The target is the protease inhibitor Inh from Rhodobacterales, possibly a single domain of it. Its binding site is a stretch of strands rich in aromatic side chains, bordered by loops carrying several aspartates.

Target sequence: MMRCLVACLICAATPLWAEEPLDGAAFEARVTGKTLTFQVQGQSYGAEQYLPGRRVIWAFDGGPCHAGHWFEPDPGRICFRYDHDPGDLQCWAFFDDGGQLRARFEGALPQDDLIEARRSPVPLACPGPDVGV

Starting nanobody (VHH): QVQLVESGGGLVQAGDSLRLSCAASGLTSSIRAMGWFRQAPGREREFVASIKSDGTTKYGTDSVKGRFAISRDNAKNTMYLQMNSLKPEDTAVYYCAAKRPGPGRYDWQYWGQGTQVTVSS

Structure prediction before any mutation:
Amino acid sequence: MMRCLVACLICAATPLWAEEPLDGAAFEARVTGKTLTFQVQGQSYGAEQYLPGRRVIWAFDGGPCHAGHWFEPDPGRICFRYDHDPGDLQCWAFFDDGGQLRARFEGALPQDDLIEARRSPVPLACPGPDVGV
Amino acid sequence: QVQLVESGGGLVQAGDSLRLSCAASGLTSSIRAMGWFRQAPGREREFVASIKSDGTTKYGTDSVKGRFAISRDNAKNTMYLQMNSLKPEDTAVYYCAAKRPGPGRYDWQYWGQGTQVTVSS
């Protein structure tokens, strides 16, 4: 019985089902108008409010808010630039994992992924009037 | 999420060299930058040097430039600070720091406990 041919080809094809990241249009439709909280390994990491015009406001858990924007320089590559550090570009891939976003920093391993913990239409709570607008 | 452990501090004489190490563990694959800071008694914490994941380096003041060299071994998740021609004014607690992704050029998220460097005249 020739079971080895099928098993070998199927084992070699394990990368065939590699995840496809959301493109910019799909990402925009998913996040715009929402505030998302992110965790890493079940611990709170931060939150990002997504505004119309691809604008964002980010805060680390308990930290100050930072305004910025995102853009898609290549399909599936979502890059963020924040106003206080415009020379520092941060690029990510976003995956839809059963209705939750999973974010992978460019070049990082999957175990370091951020996981969406909550999605809300409520704006990010920021200390003081000098945040964002 | 990221733990940092410094080593290599100690008591040395002026003109000596010392190599500090900082081992990172935990969620290290997304570390964007690592750096060294120092704090002398009664003074504010001072930036010494940093290195990004792409190898780009920055140094704090001209007084450390040319004497100190920062490097990183990505395979070991370890950063080093080679300190040459040490002076008494280099005496401080030296802290390792690291960034994961997020805004804040000056917002270092993870810090070690520090290692004492003492340079006697």

Residues are numbered sequentially along each chain, not by an antibody scheme. All structures are modeled, and the effects on binding are estimates that no experiment has tested.

The nanobody meets the site through CDR1 and CDR3. Each mutant is made from the working design, the best sequence so far, and compared with it. Substitutions are always in the binder, and the residues they contact are the target's.

## Mutant 1

Pro101 to Phe and Pro103 to Thr alter CDR3. Pro101 rests on Trp92 and Phe105, its backbone hydrogen-bonded to Tyr45, while Pro103 lies against Trp58, Phe60, His66, Tyr82 and His84. The predicted outcome is a large loss. No reliable pose emerges; removing both prolines may cost the loop its shape.

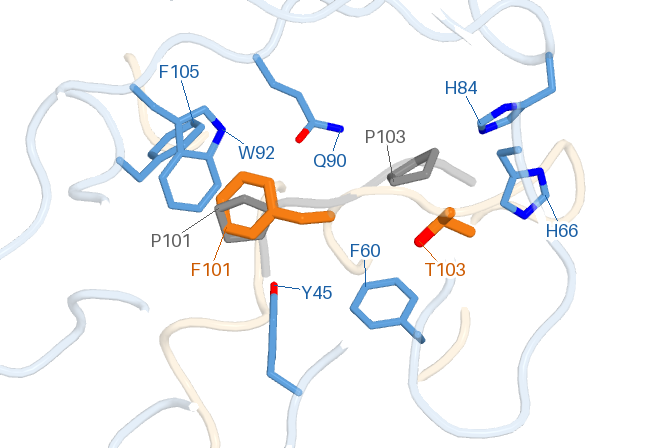
Pro101 to Phe and Pro103 to Thr near target Tyr45, Phe60 and Trp92, with old side chains gray, new ones orange and target residues blue. Here and below, any dashes link polar atoms that lie close in one sampled model; only those that persist from model to model count as bonds in the text.

## Mutant 2

Ser29 to Val in CDR1 accompanies Pro103 to Val in the aromatic cluster. Ser29 hydrogen-bonds to Asp112 and the Leu109 backbone. Predicted binding deteriorates sharply, and the binder cannot be placed confidently. Valine lacks serine's hydroxyl, though either substitution could be responsible.

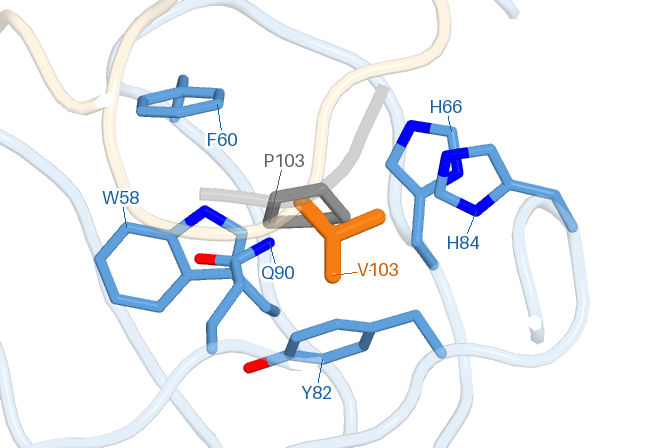
Pro103 to Val among target Trp58, Phe60, His66 and Tyr82.

## Mutant 3

Arg100 to Leu and Tyr106 to Asp both fall in CDR3. Arg100 leans on Tyr45 and hydrogen-bonds to the Asp112 backbone; Tyr106 has no lasting contact. When the pair is introduced, predicted binding improves, and both join the working design. Leu100 only grazes Tyr45 and Asp106 stays clear of the target, so contacts do not explain the gain.

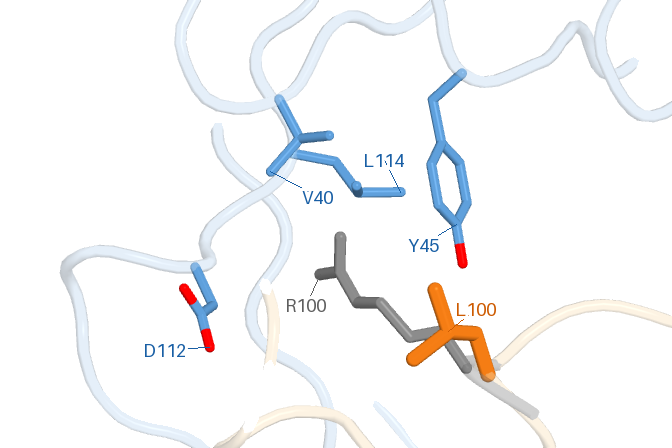
Arg100 to Leu near target Tyr45 and Asp112.

## Mutant 4

Ser30 to Asp changes a CDR1 residue whose backbone bonds to Asp112, and Asp107 to Tyr removes a CDR3 charge near Asp85. This mutant performs far worse in the prediction, with no dependable pose. Repulsion between Asp30 and the target's Asp112 is one possible cause.

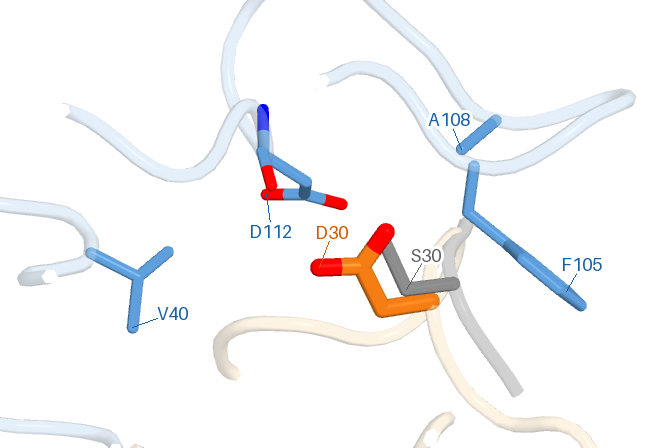
Ser30 to Asp near target Ala108 and Asp112.

## Mutant 5

Leu27 to Ile and Ser30 to Glu alter CDR1, where Leu27 touches Val40, Gln41 and Asp112, and Ser30 bonds to Asp112. The modeled mutant looks like a much worse binder, and its placement is uncertain. An acid again sits near Asp112, but isoleucine's different branching may also matter.

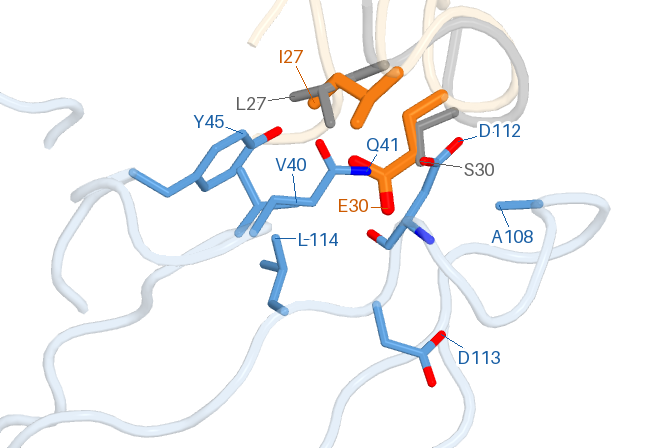
Leu27 to Ile and Ser30 to Glu near target Val40, Gln41 and Asp112.

## Mutant 6

Ser30 to Arg comes with Gly104 to Ser in CDR3. The old residues make backbone hydrogen bonds to Asp112 and His84, respectively. Relative to the working design, the pair weakens the predicted association. Arg30 bonds to Tyr45 and the Asp112 backbone and touches Leu114, while Ser104 keeps the His84 bond. These contacts leave the loss unexplained.

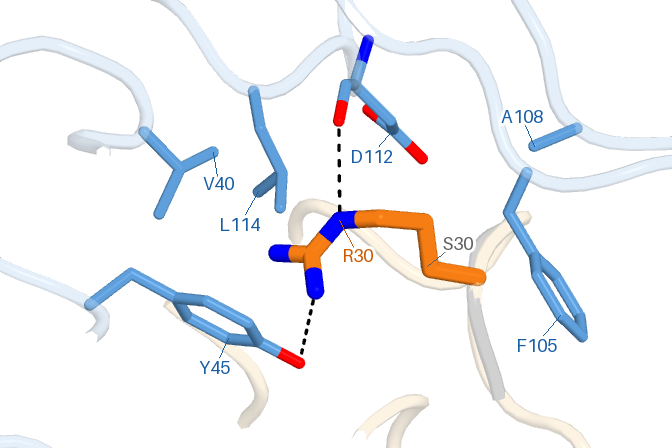
Ser30 to Arg near target Tyr45, Asp112 and Leu114.

## Mutant 7

Ser29 to Phe is paired with Leu100 to Ile. Ser29 nestles against Ala108 and Leu109, bonding to Leu109 and Asp112; Leu100 brushes Tyr45. The computed outcome is a large loss, without a trustworthy pose. A phenyl ring may crowd this polar spot, although Ile100 cannot be excluded.

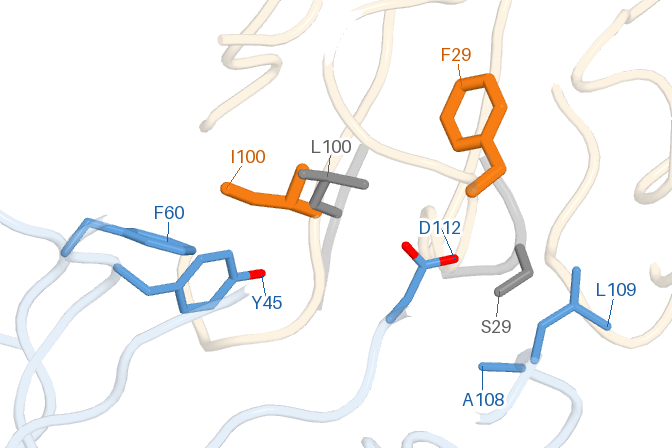
Ser29 to Phe and Leu100 to Ile near target Tyr45, Leu109 and Asp112.

## Mutant 8

Pro101 to Phe returns, now with Gly104 to Tyr. Pro101 contacts Tyr45, Trp92 and Phe105, and the Gly104 backbone bonds to His84. Predicted binding falls steeply, and no convincing complex forms. Both Phe101 mutants fare this way, suggesting a need for compact proline, though neither isolates it.

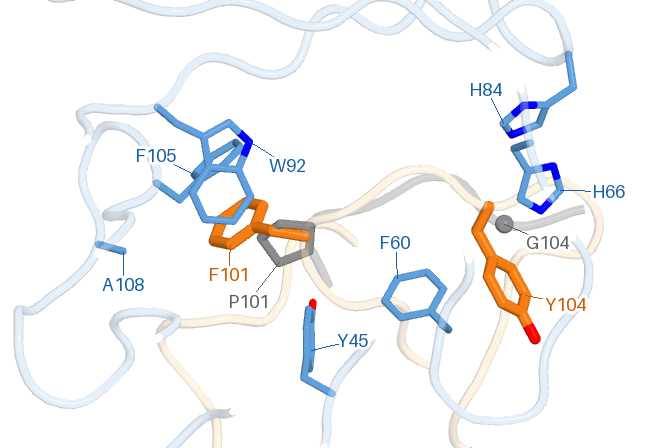
Pro101 to Phe and Gly104 to Tyr near target His84, Trp92 and Phe105.

## Mutant 9

Leu27 to Tyr and Arg32 to Ser alter CDR1. Leu27 touches Val40, Gln41 and Asp112; Arg32 forms a salt bridge with Asp88 and lies along Gln90 and Phe105. With these substitutions, predicted binding is weakened. Tyr27 keeps leucine's partners, but Ser32 reaches only Phe105, making the lost salt bridge the likelier cause.

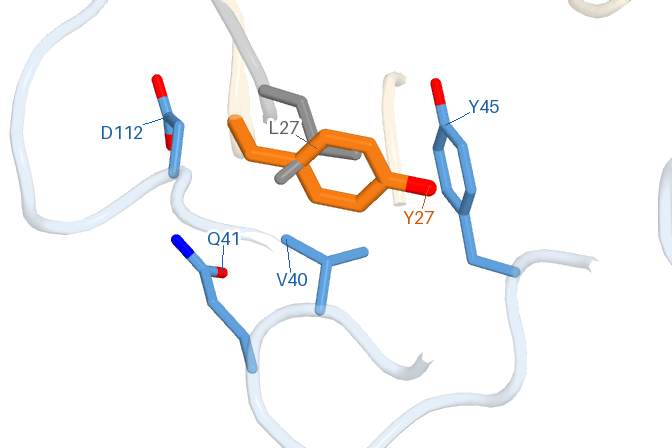
Leu27 to Tyr near target Val40, Gln41 and Asp112.

## Mutant 10

Gly104 to Met and Arg105 to Glu change CDR3 neighbors. Gly104 bonds to His84 through its backbone, and Arg105 skims His66. Against the target, the mutant is predicted to perform better, and both substitutions are carried forward. Met104 keeps the bond and adds packing against Phe60, while Glu105 settles against His66. Flexible, nonpolar methionine plausibly suits this aromatic surface, but its share of the gain is unknown.

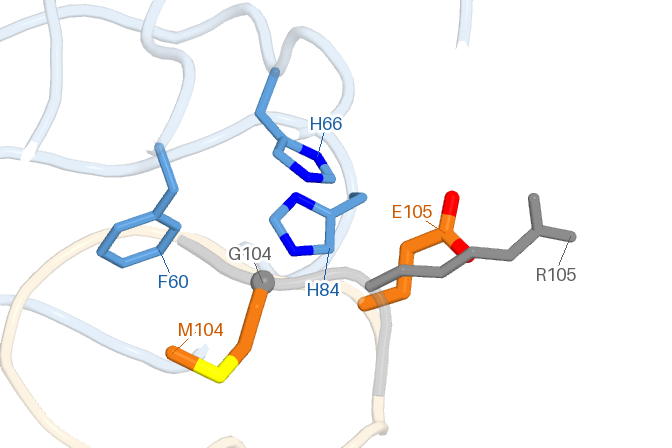
Gly104 to Met and Arg105 to Glu near target Phe60, His66 and His84.

## Mutant 11

Gly102 to Ser is the only substitution, at a CDR3 residue whose backbone bonds to Gln90. The mutant looks like a far worse binder in the model, which finds no secure pose. The loop probably needs glycine's small size or its unusual backbone angles.

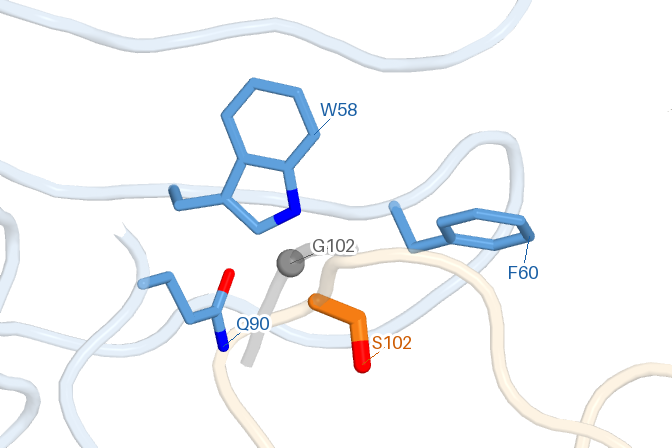
Gly102 to Ser near target Trp58, Phe60 and Gln90.

## Mutant 12

Leu100 to Arg restores the starting residue, alongside Pro103 to Lys. Leu100 rests on Tyr45, and Pro103 on Trp58, His66 and Tyr82. The pair greatly weakens the predicted association, leaving the pose unresolved. Since the starting design docks with Arg100, a long, charged lysine among aromatic rings is the stronger suspect.

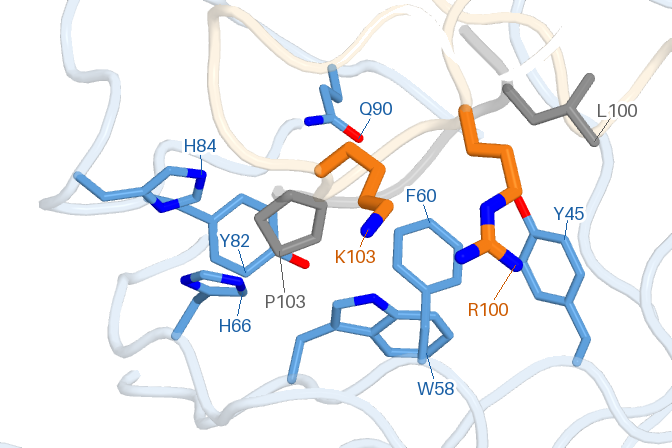
Leu100 to Arg and Pro103 to Lys near target Tyr45, Trp58 and Tyr82.

## Mutant 13

Gln109 to Thr shortens a CDR3 residue that lightly touches Phe60. The expected outcome is a loss. Thr109 makes no lasting contact; elsewhere, the binder's Gln1 loses a hydrogen bond to the Ser44 backbone and its Lys52 gains a salt bridge with Asp88. Glutamine's reach may help hold the binder's orientation.

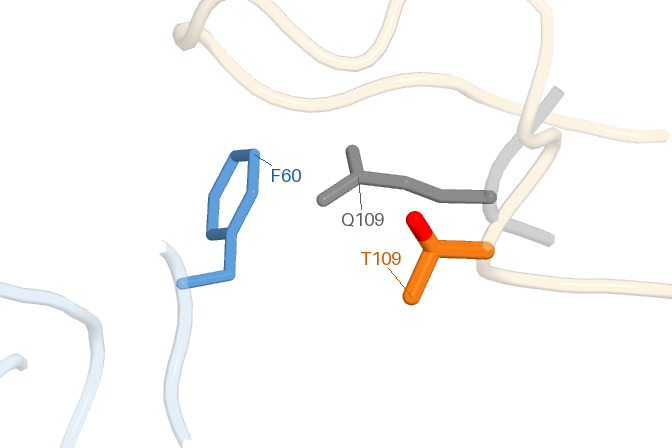
Gln109 to Thr near target Phe60.

## Mutant 14

Lys58 to Arg in CDR2 and Asp107 to Glu in CDR3 change residues that currently have no steady target contact. Predicted binding persists about unchanged, and the working design stays as it is. Both new residues keep their charge and remain off the target, which likely explains the indifference.

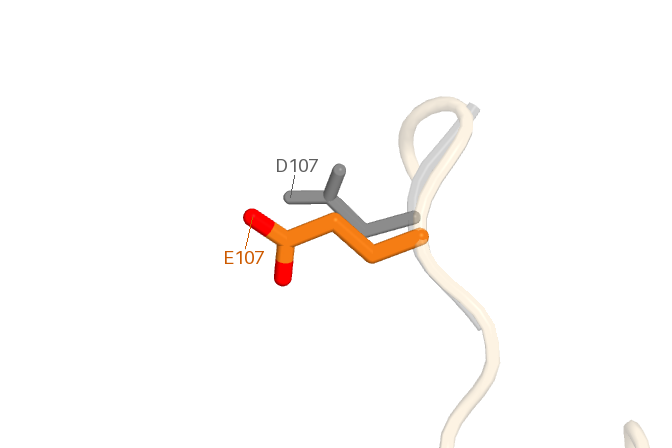
Asp107 to Glu, with no target residue close enough to draw.

## Mutant 15

Pro103 to Ser alone replaces the ring lying against Trp58, His66 and Tyr82. When it is introduced, predicted binding improves, and Ser103 enters the working design. It touches Phe60, and its backbone bonds to Gln90. The binder's Gly102 gains a backbone bond to Trp58, while Met104 gives up Phe60 and the His84 bond to pack against His66 and Tyr82. A small, unbranched residue apparently lets the loop reseat. Thr, Val and Lys are all bulkier, though each was tried with another substitution in an earlier design.

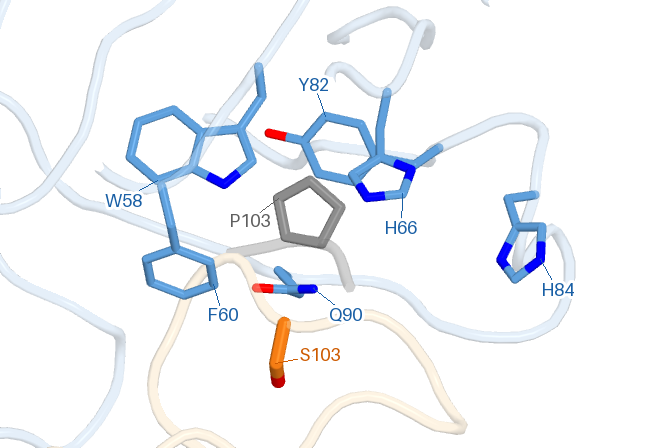
Pro103 to Ser among target Trp58, Phe60, Tyr82 and Gln90.

## Mutant 16

Ser30 to His and Arg32 to Tyr put rings into CDR1. Ser30 now just brushes Phe105, Ala108 and Asp112, and Arg32 pairs with Asp88. The mutant performs far worse in the prediction. His30 contacts Tyr45, Trp92, Phe105, Asp112 and Leu114, and Tyr32 hydrogen-bonds to Asp88. The binder's Lys52 picks up a salt bridge with Asp88, but Ser103 leaves Phe60. The added bulk may displace CDR3, and Lys52 seems not to compensate for Arg32.

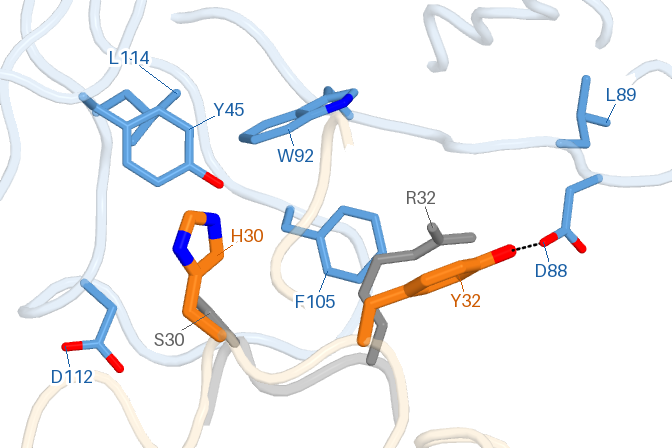
Ser30 to His and Arg32 to Tyr near target Tyr45, Asp88 and Phe105.

## Mutant 17

Gly102 to Met and Met104 to Asn alter CDR3. The Gly102 backbone bonds to Trp58 and Gln90, and Met104 lies against His66 and Tyr82. The modeled mutant looks like a much worse binder. Met102 contacts Trp58, Phe80, Tyr82 and Trp92 and keeps the Gln90 bond, but loses the bond to Trp58. Asn104 bonds to His84 instead of covering His66 and Tyr82. As with Ser102, a side chain may distort the loop, and the lost packing at 104 could add to the cost.

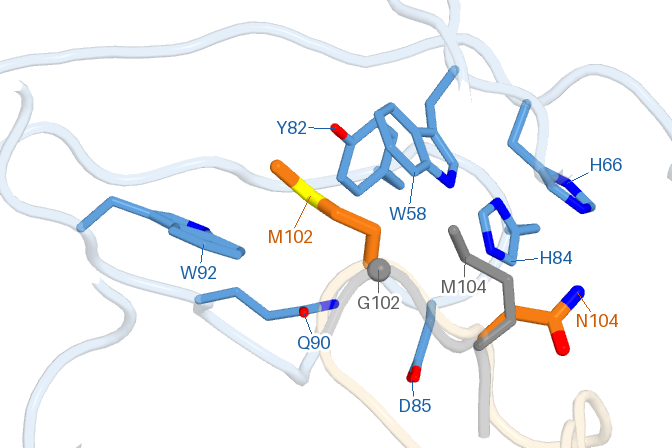
Gly102 to Met and Met104 to Asn near target Trp58, Tyr82, His84 and Trp92.

## The final design

The best design is mutant 15, which carries Arg100 to Leu, Pro103 to Ser, Gly104 to Met, Arg105 to Glu and Tyr106 to Asp. It is predicted to bind far better than the starting nanobody, with a confidently modeled interface.

Final sequence: QVQLVESGGGLVQAGDSLRLSCAASGLTSSIRAMGWFRQAPGREREFVASIKSDGTTKYGTDSVKGRFAISRDNAKNTMYLQMNSLKPEDTAVYYCAAKLPGSMEDDWQYWGQGTQVTVSS

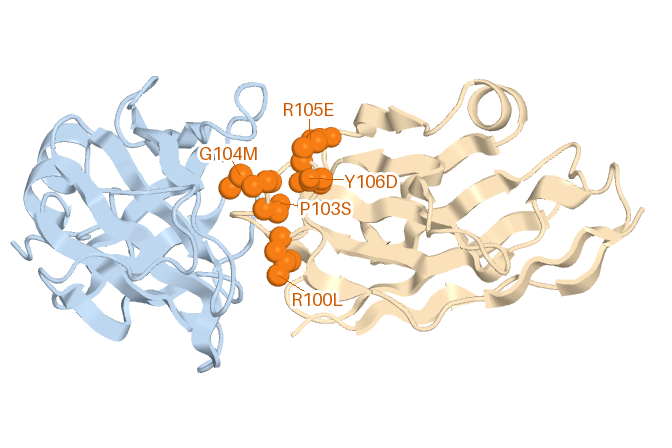
The whole final complex, with the target pale blue, the binder pale orange and side chains that differ from the start as orange spheres.

## What this target wants

The predictions favor a CDR3 whose backbone fits closely against the aromatic strands. That means Pro101 on the target's Trp92 and Phe105, Gly102 bonded to Trp58 and Gln90, and a small serine at 103. Nonpolar Leu100 on Tyr45 and Met104 on His66 and Tyr82 flank this segment, and Gln109 reaches Phe60. Glu105 and Asp106 are accommodated, though neither is tested alone and Glu105 sits near the like-charged Asp85.

In CDR1, the models favor Leu27 against Val40, a hydroxyl-bearing Ser29 for Leu109 and Asp112, a small Ser30, and a positive Arg32 opposite Asp88.

They argue most directly against a side chain at 102 and against threonine at 109. Evidence from paired substitutions also counts against phenylalanine at 101, branched or long residues at 103, nonpolar residues at 29, charged or bulky residues at 30, and giving up arginine at 32. Extra contacts alone do not ensure better predicted binding.